# A nanobody against an ArsF family protein

The starting design was a nanobody that sat across a helical patch and an adjoining strand of its target, a nitrophenyl compound nitroreductase subunit ArsF family protein from Bacteroidales. All structures and binding effects described here were predicted by computation, not measured at the bench.

Target sequence: MKKALLMLALAMGMFSCSTKSTETQTDQAQVAENVKDHVELVYFHGKQRCITCRAIEKYSQEVVDSLVTSGVPADELTFNVVDINENEAMADSYEVIGSSLYLVKFDNGQETRDNLTEFGFGYAKNKPDVFKQGLTDKIKTALK

Starting nanobody: EVQLVESGGGLVQAGGSLRLSCVASGITLDGRITAWYRQPPGNERDWVATIVSDQSGYADSVKGRFTVSRDNAKNTLYLQMNSLEPEDTATYYCWDQKAKIWGQGTLVTVSS

Predicted complex (target, then binder):
């Protein structure tokens, strides 16, 4: 008895699935092209905005503004203010649940995070000139 | 949704002047760090000028010749370029630091 086996040869359709996540690589390449070696200052905040929390944000912004208007190119130093409740993915990546300050260096595709939260809470409210000078020095060191 | 649109580029003779504009939509430029860059033909993008609030900074190659400014009512960034030199030939871009976005660019050609 002959075997009536009708084999659908659709293997070419399965192998020629050319819609890979190339678009993801393109998006990552564009991000990588726009994210050359640089430094980011990242301040996370929650709903409760204490006086010291507001001081950290304010004086961090003043330091960044001063640097980018005195010779640091604006694509080499950024200041990101992140609401933890509106950006849970980023907060999870940094493992933060409250007000936190990070200095982040991107060097040849490698990311290094320096947690400055205790420094910020120690100085920003009561000794703002110490905070601003210290933060300036830390940023300049991270830039080179 | 956030867009930066440069305009005002063109052909100008050495020693001439040009004013570039960058109109922003989807963001309000007031209080933001925004900047001008330029890309000479066949080269990498170079920083030109940065403005935040009433402060501004310039690359050494353009100091005294270029002035960056912002009109908050028009949500527009300007670059006034005076005493233009052939070496200023480039595509000029505006940049917004927070959005990390470029405009499409406007070509400036300075002929000798």
């Amino acid at each position: 008895m002959k075997k009536a086996l009708l084999m659908l040869a659709l293997a070419m359709g399965m192998f020629s699935c050319s819609t890979k996540s190339t678009e993801t690589q393109t998006d990552q390449a564009q991000v990588a092209e726009n994210v050359k070696d640089h430094v980011e200052l990242v301040y996370f905040h929650g709903k409760q905005r204490c006086i010291t929390c507001r001081a950290i944000e304010k004086y961090s912004q003043e330091v960044v503004d001063s640097l980018v208007t005195s010779g640091v190119p604006a694509d080499e130093l950024t200041f990101n203010v992140v609401d933890i409740n509106e950006n849970e993915a980023m907060a999870d990546s940094y493992e933060v649940i409250g007000s936190s300050l990070y200095l982040v260096k991107f060097d040849n595709g490698q990311e290094t995070r320096d947690n400055l939260t205790e420094f910020g809470f120690g100085y920003a409210k009561n000794k703002p000139d110490v905070f601003k000078q210290g933060l300036t020095d830390k940023i300049k060191t991270a830039l080179k | 949704e956030v867009q930066l649109v440069e305009s005002g580029g063109g052909l100008v003779q050495a020693g001439g002047s040009l004013r570039l504009s960058c109109v922003a939509s989807g963001i309000t430029l007031d209080g933001r760090i925004t900047a001008w860059y330029r890309q000479p033909p066949g080269n990498e993008r170079d920083w030109v000028a940065t403005i935040v609030s009433d402060q501004s900074g310039y690359a050494d190659s353009v100091k005294g010749r270029f002035t960056v400014s912002r009109d908050n009512a028009k949500n527009t960034l300007y670059l006034q370029m005076n005493s233009l030199e052939p070496e200023d030939t480039a595509t000029y871009y505006c940049w917004d630091q927070k959005a990390k976005i470029w405009g499409q660019g406007t070509l400036v050609t300075v002929s000798s």

Residues are numbered sequentially along each chain, not by an antibody scheme. The binder's I33 in CDR1 and T50 in CDR2 rested against target V68, while V52 met target D65 and Q55 hydrogen-bonded to target T69. From the framework, W47 covered the target's G71 and P73, and Y37 hydrogen-bonded to its D75. In CDR3, W95 lay against target D75, Q97 hydrogen-bonded to the backbone of target A74 and L77, and K100 formed a salt bridge with target E40. All mutations below were in the binder.

## Contacts across the three loops

The first variant combined I33T, T50F, Q97Y and K100N, and predicted affinity fell sharply. No reliable pose emerged, so the new contacts were unknown. The mutations altered both side chains on target V68, replaced the amide that bonded to the target backbone and removed the charge facing target E40. Any of these could have contributed.

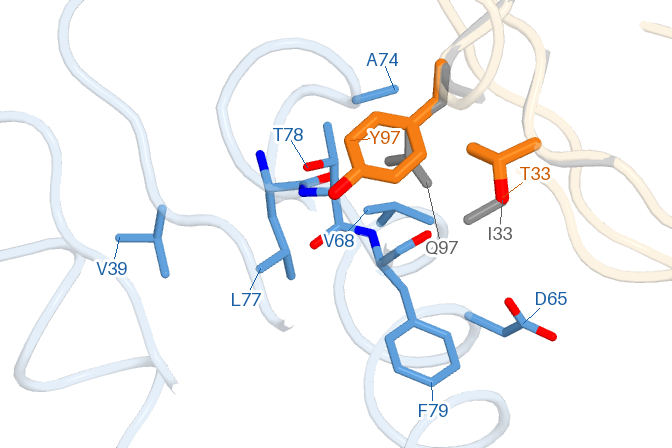
Q97Y and I33T, overlaid on the earlier pose near target V68, A74, L77 and T78, with old side chains gray, new ones orange and target residues blue. Only one of the repeated predictions is pictured each time, with dashes for its possible hydrogen bonds; a bond that most other predictions lack is treated as absent in the text.

With I33A and K100I, computed binding went down from the starting level, and the placement was again uncertain. Alanine offers target V68 much less nonpolar surface than isoleucine, and an isoleucine at 100 cannot pair with target E40. Their effects could not be separated.

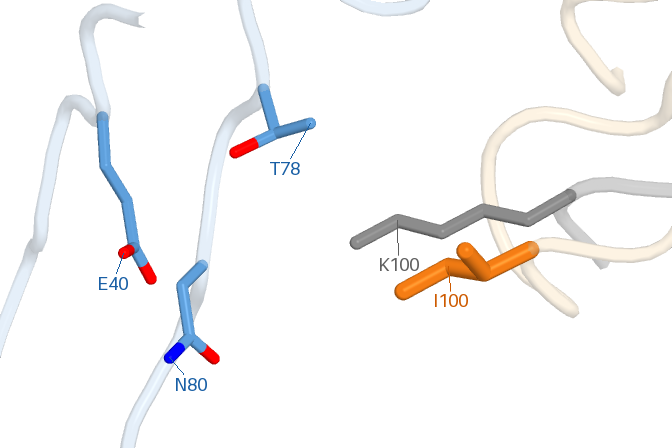
K100I beside target E40, T78 and N80.

S56L with W95K brought a large fall in predicted affinity and no dependable pose. S56, in CDR2, had only grazed target T69, whereas W95 had lain against target D75. Lysine might seem a natural partner for aspartate, but it gives up the broad ring of tryptophan, a plausible cost alongside the extra bulk at 56.

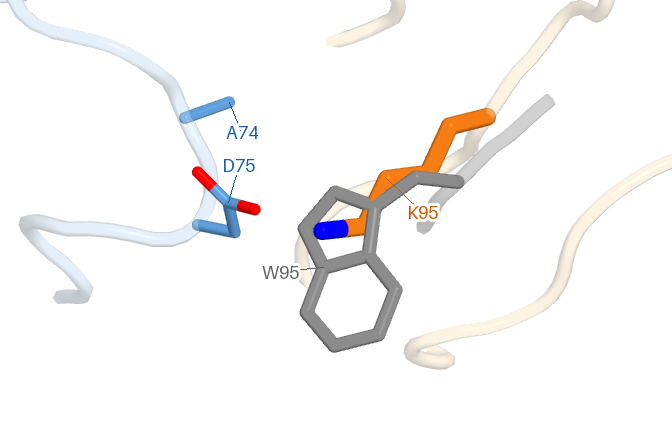
W95K beside target A74 and D75.

Computed binding went down for V52I with K100R. Isoleucine added a carbon where valine had met target D65, and arginine kept the positive charge that had faced target E40. Both were conservative mutations, and without a trustworthy pose the decline remained unexplained.

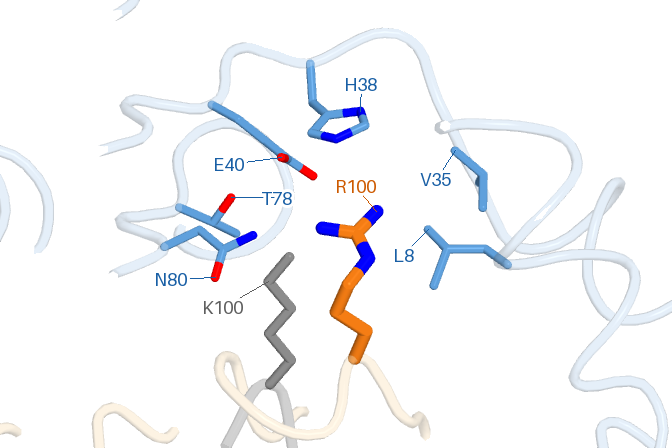
K100R near target H38, E40 and T78.

## CDR1, CDR2 and the helical patch

T50V, made alone, lowered predicted affinity and left the pose unresolved. Valine has nearly the shape of threonine, with a methyl in place of the hydroxyl. Although the neighbour was the nonpolar target V68, the result suggested that the hydroxyl was useful here.

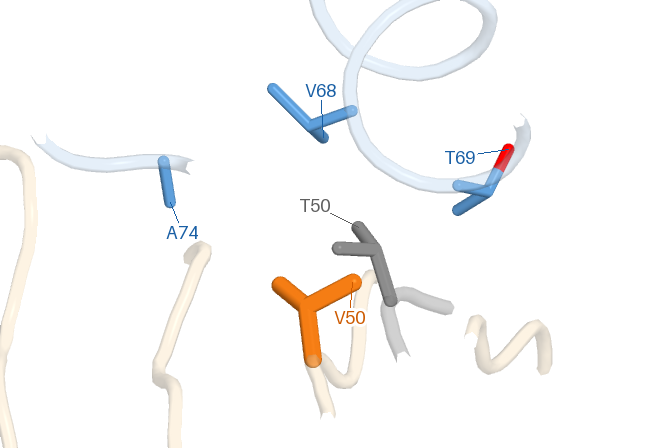
T50V near target V68, T69 and A74.

The pair A35W and S56Q sent computed binding far down. A35, in CDR1, had just brushed target A74, as S56 had brushed target T69. The variant could not be placed with confidence, but crowding was a reasonable guess: a light contact need not leave room for a tryptophan.

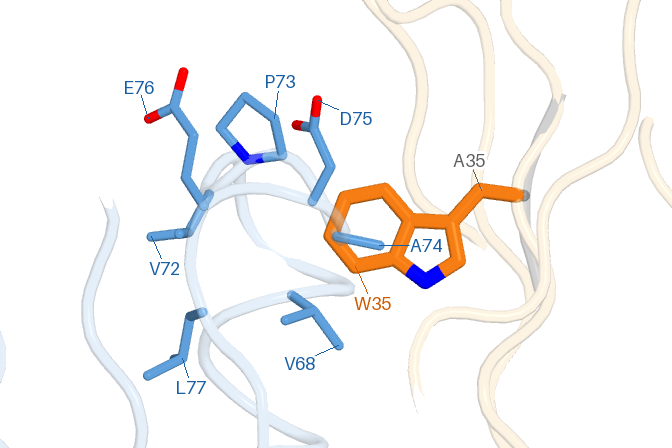
A35W, overlaid on the earlier pose near target V68, P73, A74 and D75.

Predicted affinity fell steeply with V52H and S56D, and no convincing pose was found. Histidine put a polar ring where valine had rested on target D65. The aspartate at 56, beside target T69, added negative charge near an already acidic surface. Either might have been unwelcome.

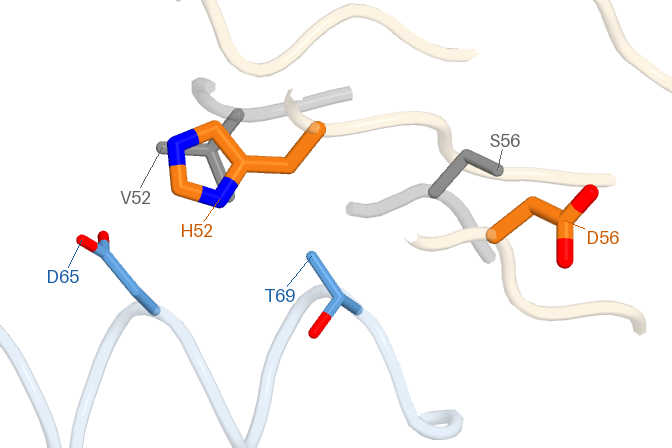
V52H and S56D beside target D65 and T69.

The single mutation T50Y caused a large drop in computed binding, again without a clear pose. Tyrosine retains a hydroxyl but carries it at the end of a large ring. Together with T50V, this suggested that the spot against target V68 suited a side chain both small and polar.

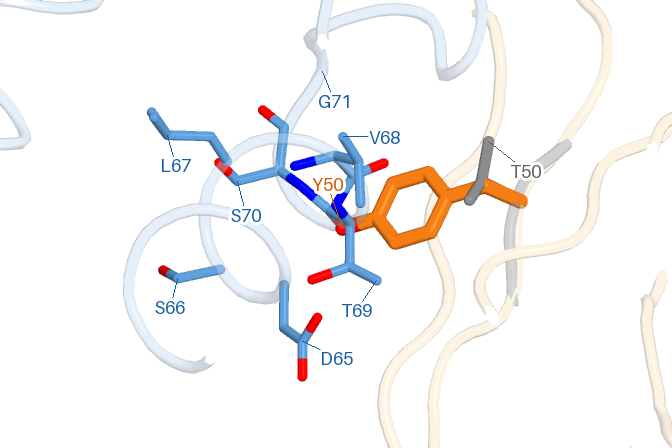
T50Y, overlaid on the earlier pose near target D65, V68 and T69.

When A35T was paired with G57S, predicted affinity fell a long way. Both enlarged a tiny residue that lightly touched the target, A35 at target A74 and G57, in CDR2, at target T69. Tight space or the loss of glycine's backbone freedom could have been responsible, though no firm pose was available to check.

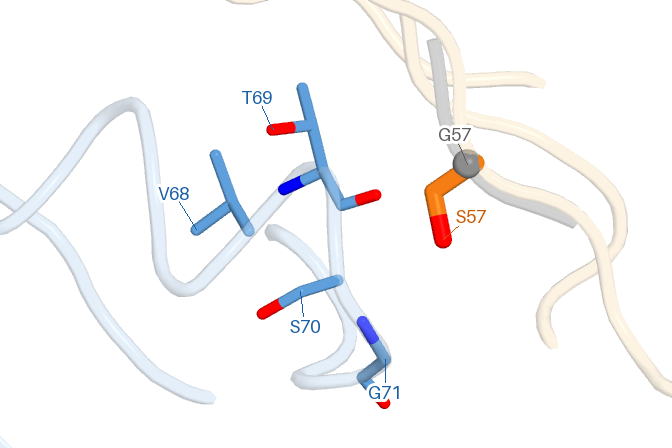
G57S, overlaid on the earlier pose near target V68, T69 and G71.

## CDR3 and the target strand

Q97N with K100R raised predicted affinity above the start, and this variant became the best design so far. The shorter amide of N97 kept the hydrogen bonds to the backbone of target A74 and L77 and still lay against target T78. In place of the lysine's salt bridge with target E40, R100 leaned on target H38 and hydrogen-bonded to T78, roles that suit its flat, donor-rich tip.

Binder T50 also gained a hydrogen bond to the backbone of target V68, consistent with a useful hydroxyl there. Since K100R had fared differently beside V52I, its value could not be judged apart from its partners.

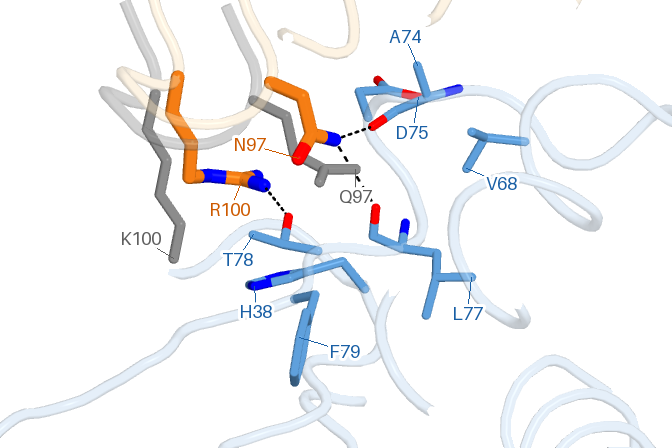
Q97N and K100R near target H38, A74, L77 and T78.

## The rim of the interface

Adding S56T to that design left computed binding about level. Threonine, like serine, only skimmed target T69, so its extra methyl seemed tolerated but idle. It was not kept.

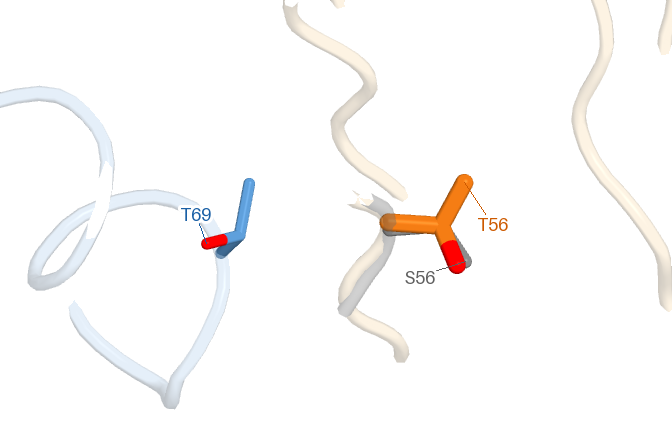
S56T beside target T69.

T28I together with S56T also made little difference to predicted affinity. Position 28, in CDR1, had no lasting target contact as either residue, and position 56 still only grazed target T69. The best design so far stood.

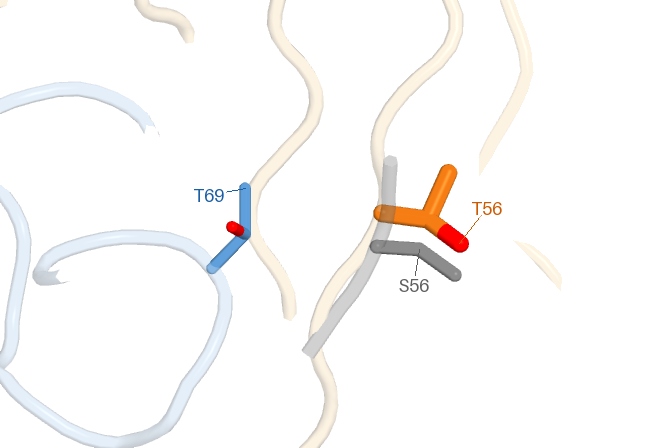
S56T, from the variant with T28I, beside target T69.

The next variant carried Q55M, N97Q, A99S and R100K, and computed binding held roughly steady. M55 traded the hydrogen bond to target T69 for packing against both D65 and T69. Q97 made the same contacts as N97, and position 99 in CDR3 stayed clear of the target. K100 lost the arginine's hold on target H38 and T78 without finding a new partner, and binder T50 lost its backbone bond. Gains and losses may have cancelled, and the set was not retained.

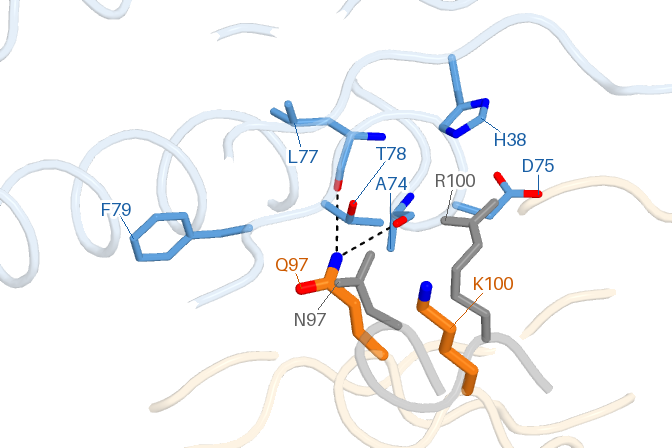
N97Q and R100K near target H38, A74, L77 and T78.

With S53N alone, predicted affinity rose, making this the best design so far. Neither serine nor asparagine at this CDR2 position touched the target consistently, so contacts did not explain the gain. An effect on loop shape was one possibility.

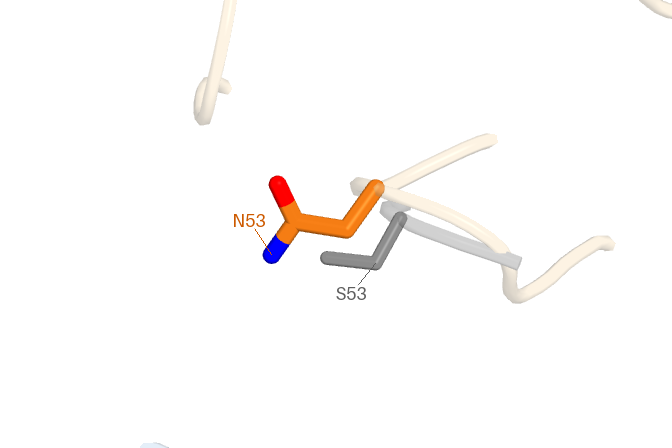
S53N, with no target residue close enough to be drawn.

On that background, T34M, Q55M, S56T and A99S made computed binding go up, and all were kept. Q55 had by then only packed against target T69, whereas the flexible, nonpolar M55 spread along the helix over D65, S66 and T69. T56 still just brushed T69, and neither M34 in CDR1 nor S99 held a target contact. Binder W95 lost a hydrogen bond it had acquired to the backbone of target A74. The wider reach of M55 was a plausible contributor, but it was never tested alone.

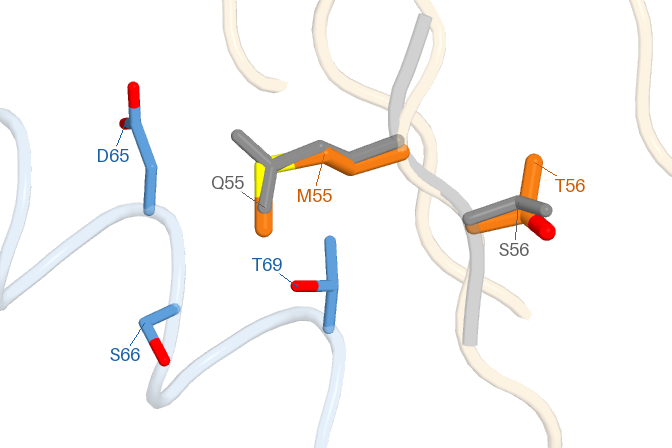
Q55M and S56T beside target D65, S66 and T69.

## The whole interface

That last variant was the best overall, carrying T34M, S53N, Q55M, S56T, Q97N, A99S and K100R. Its predicted affinity was far above the start, and its interface was modelled with confidence.

Final nanobody: EVQLVESGGGLVQAGGSLRLSCVASGITLDGRIMAWYRQPPGNERDWVATIVNDMTGYADSVKGRFTVSRDNAKNTLYLQMNSLEPEDTATYYCWDNKSRIWGQGTLVTVSS

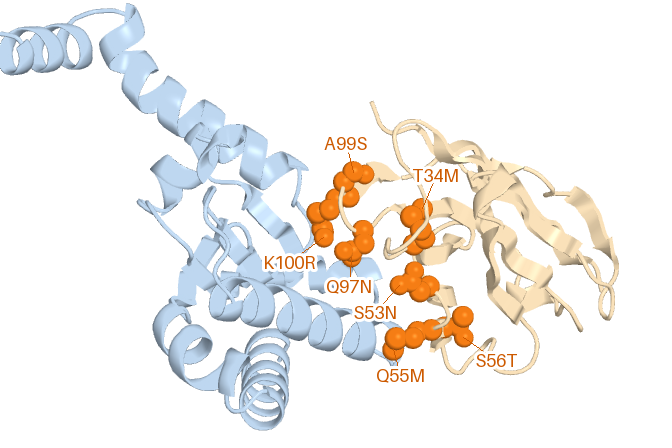
The final complex, with the target pale blue, the binder pale orange and side chains that differ from the start as orange spheres.

The predictions favored a close fit along the target's D65 to T69 stretch: nonpolar binder residues at 33, 52 and 55, and a small hydroxyl-bearing threonine at 50 against target V68. The binder's aromatic W47, Y37 and W95 covered target G71, P73, A74 and D75, although the first two were never varied. Toward the strand, the favored design used an amide at 97 to bond to the backbone of target A74 and L77, and an arginine at 100 to reach target H38, T78 and the D75 backbone. Asparagine was preferred at 53 despite making no steady contact.

The clearest things to avoid, by these predictions, were an aromatic ring or the loss of the hydroxyl at binder position 50. Enlarging A35 or G57, replacing I33, V52 or W95, and going beyond serine or threonine at 56 also looked risky, though that evidence came only from combined mutations.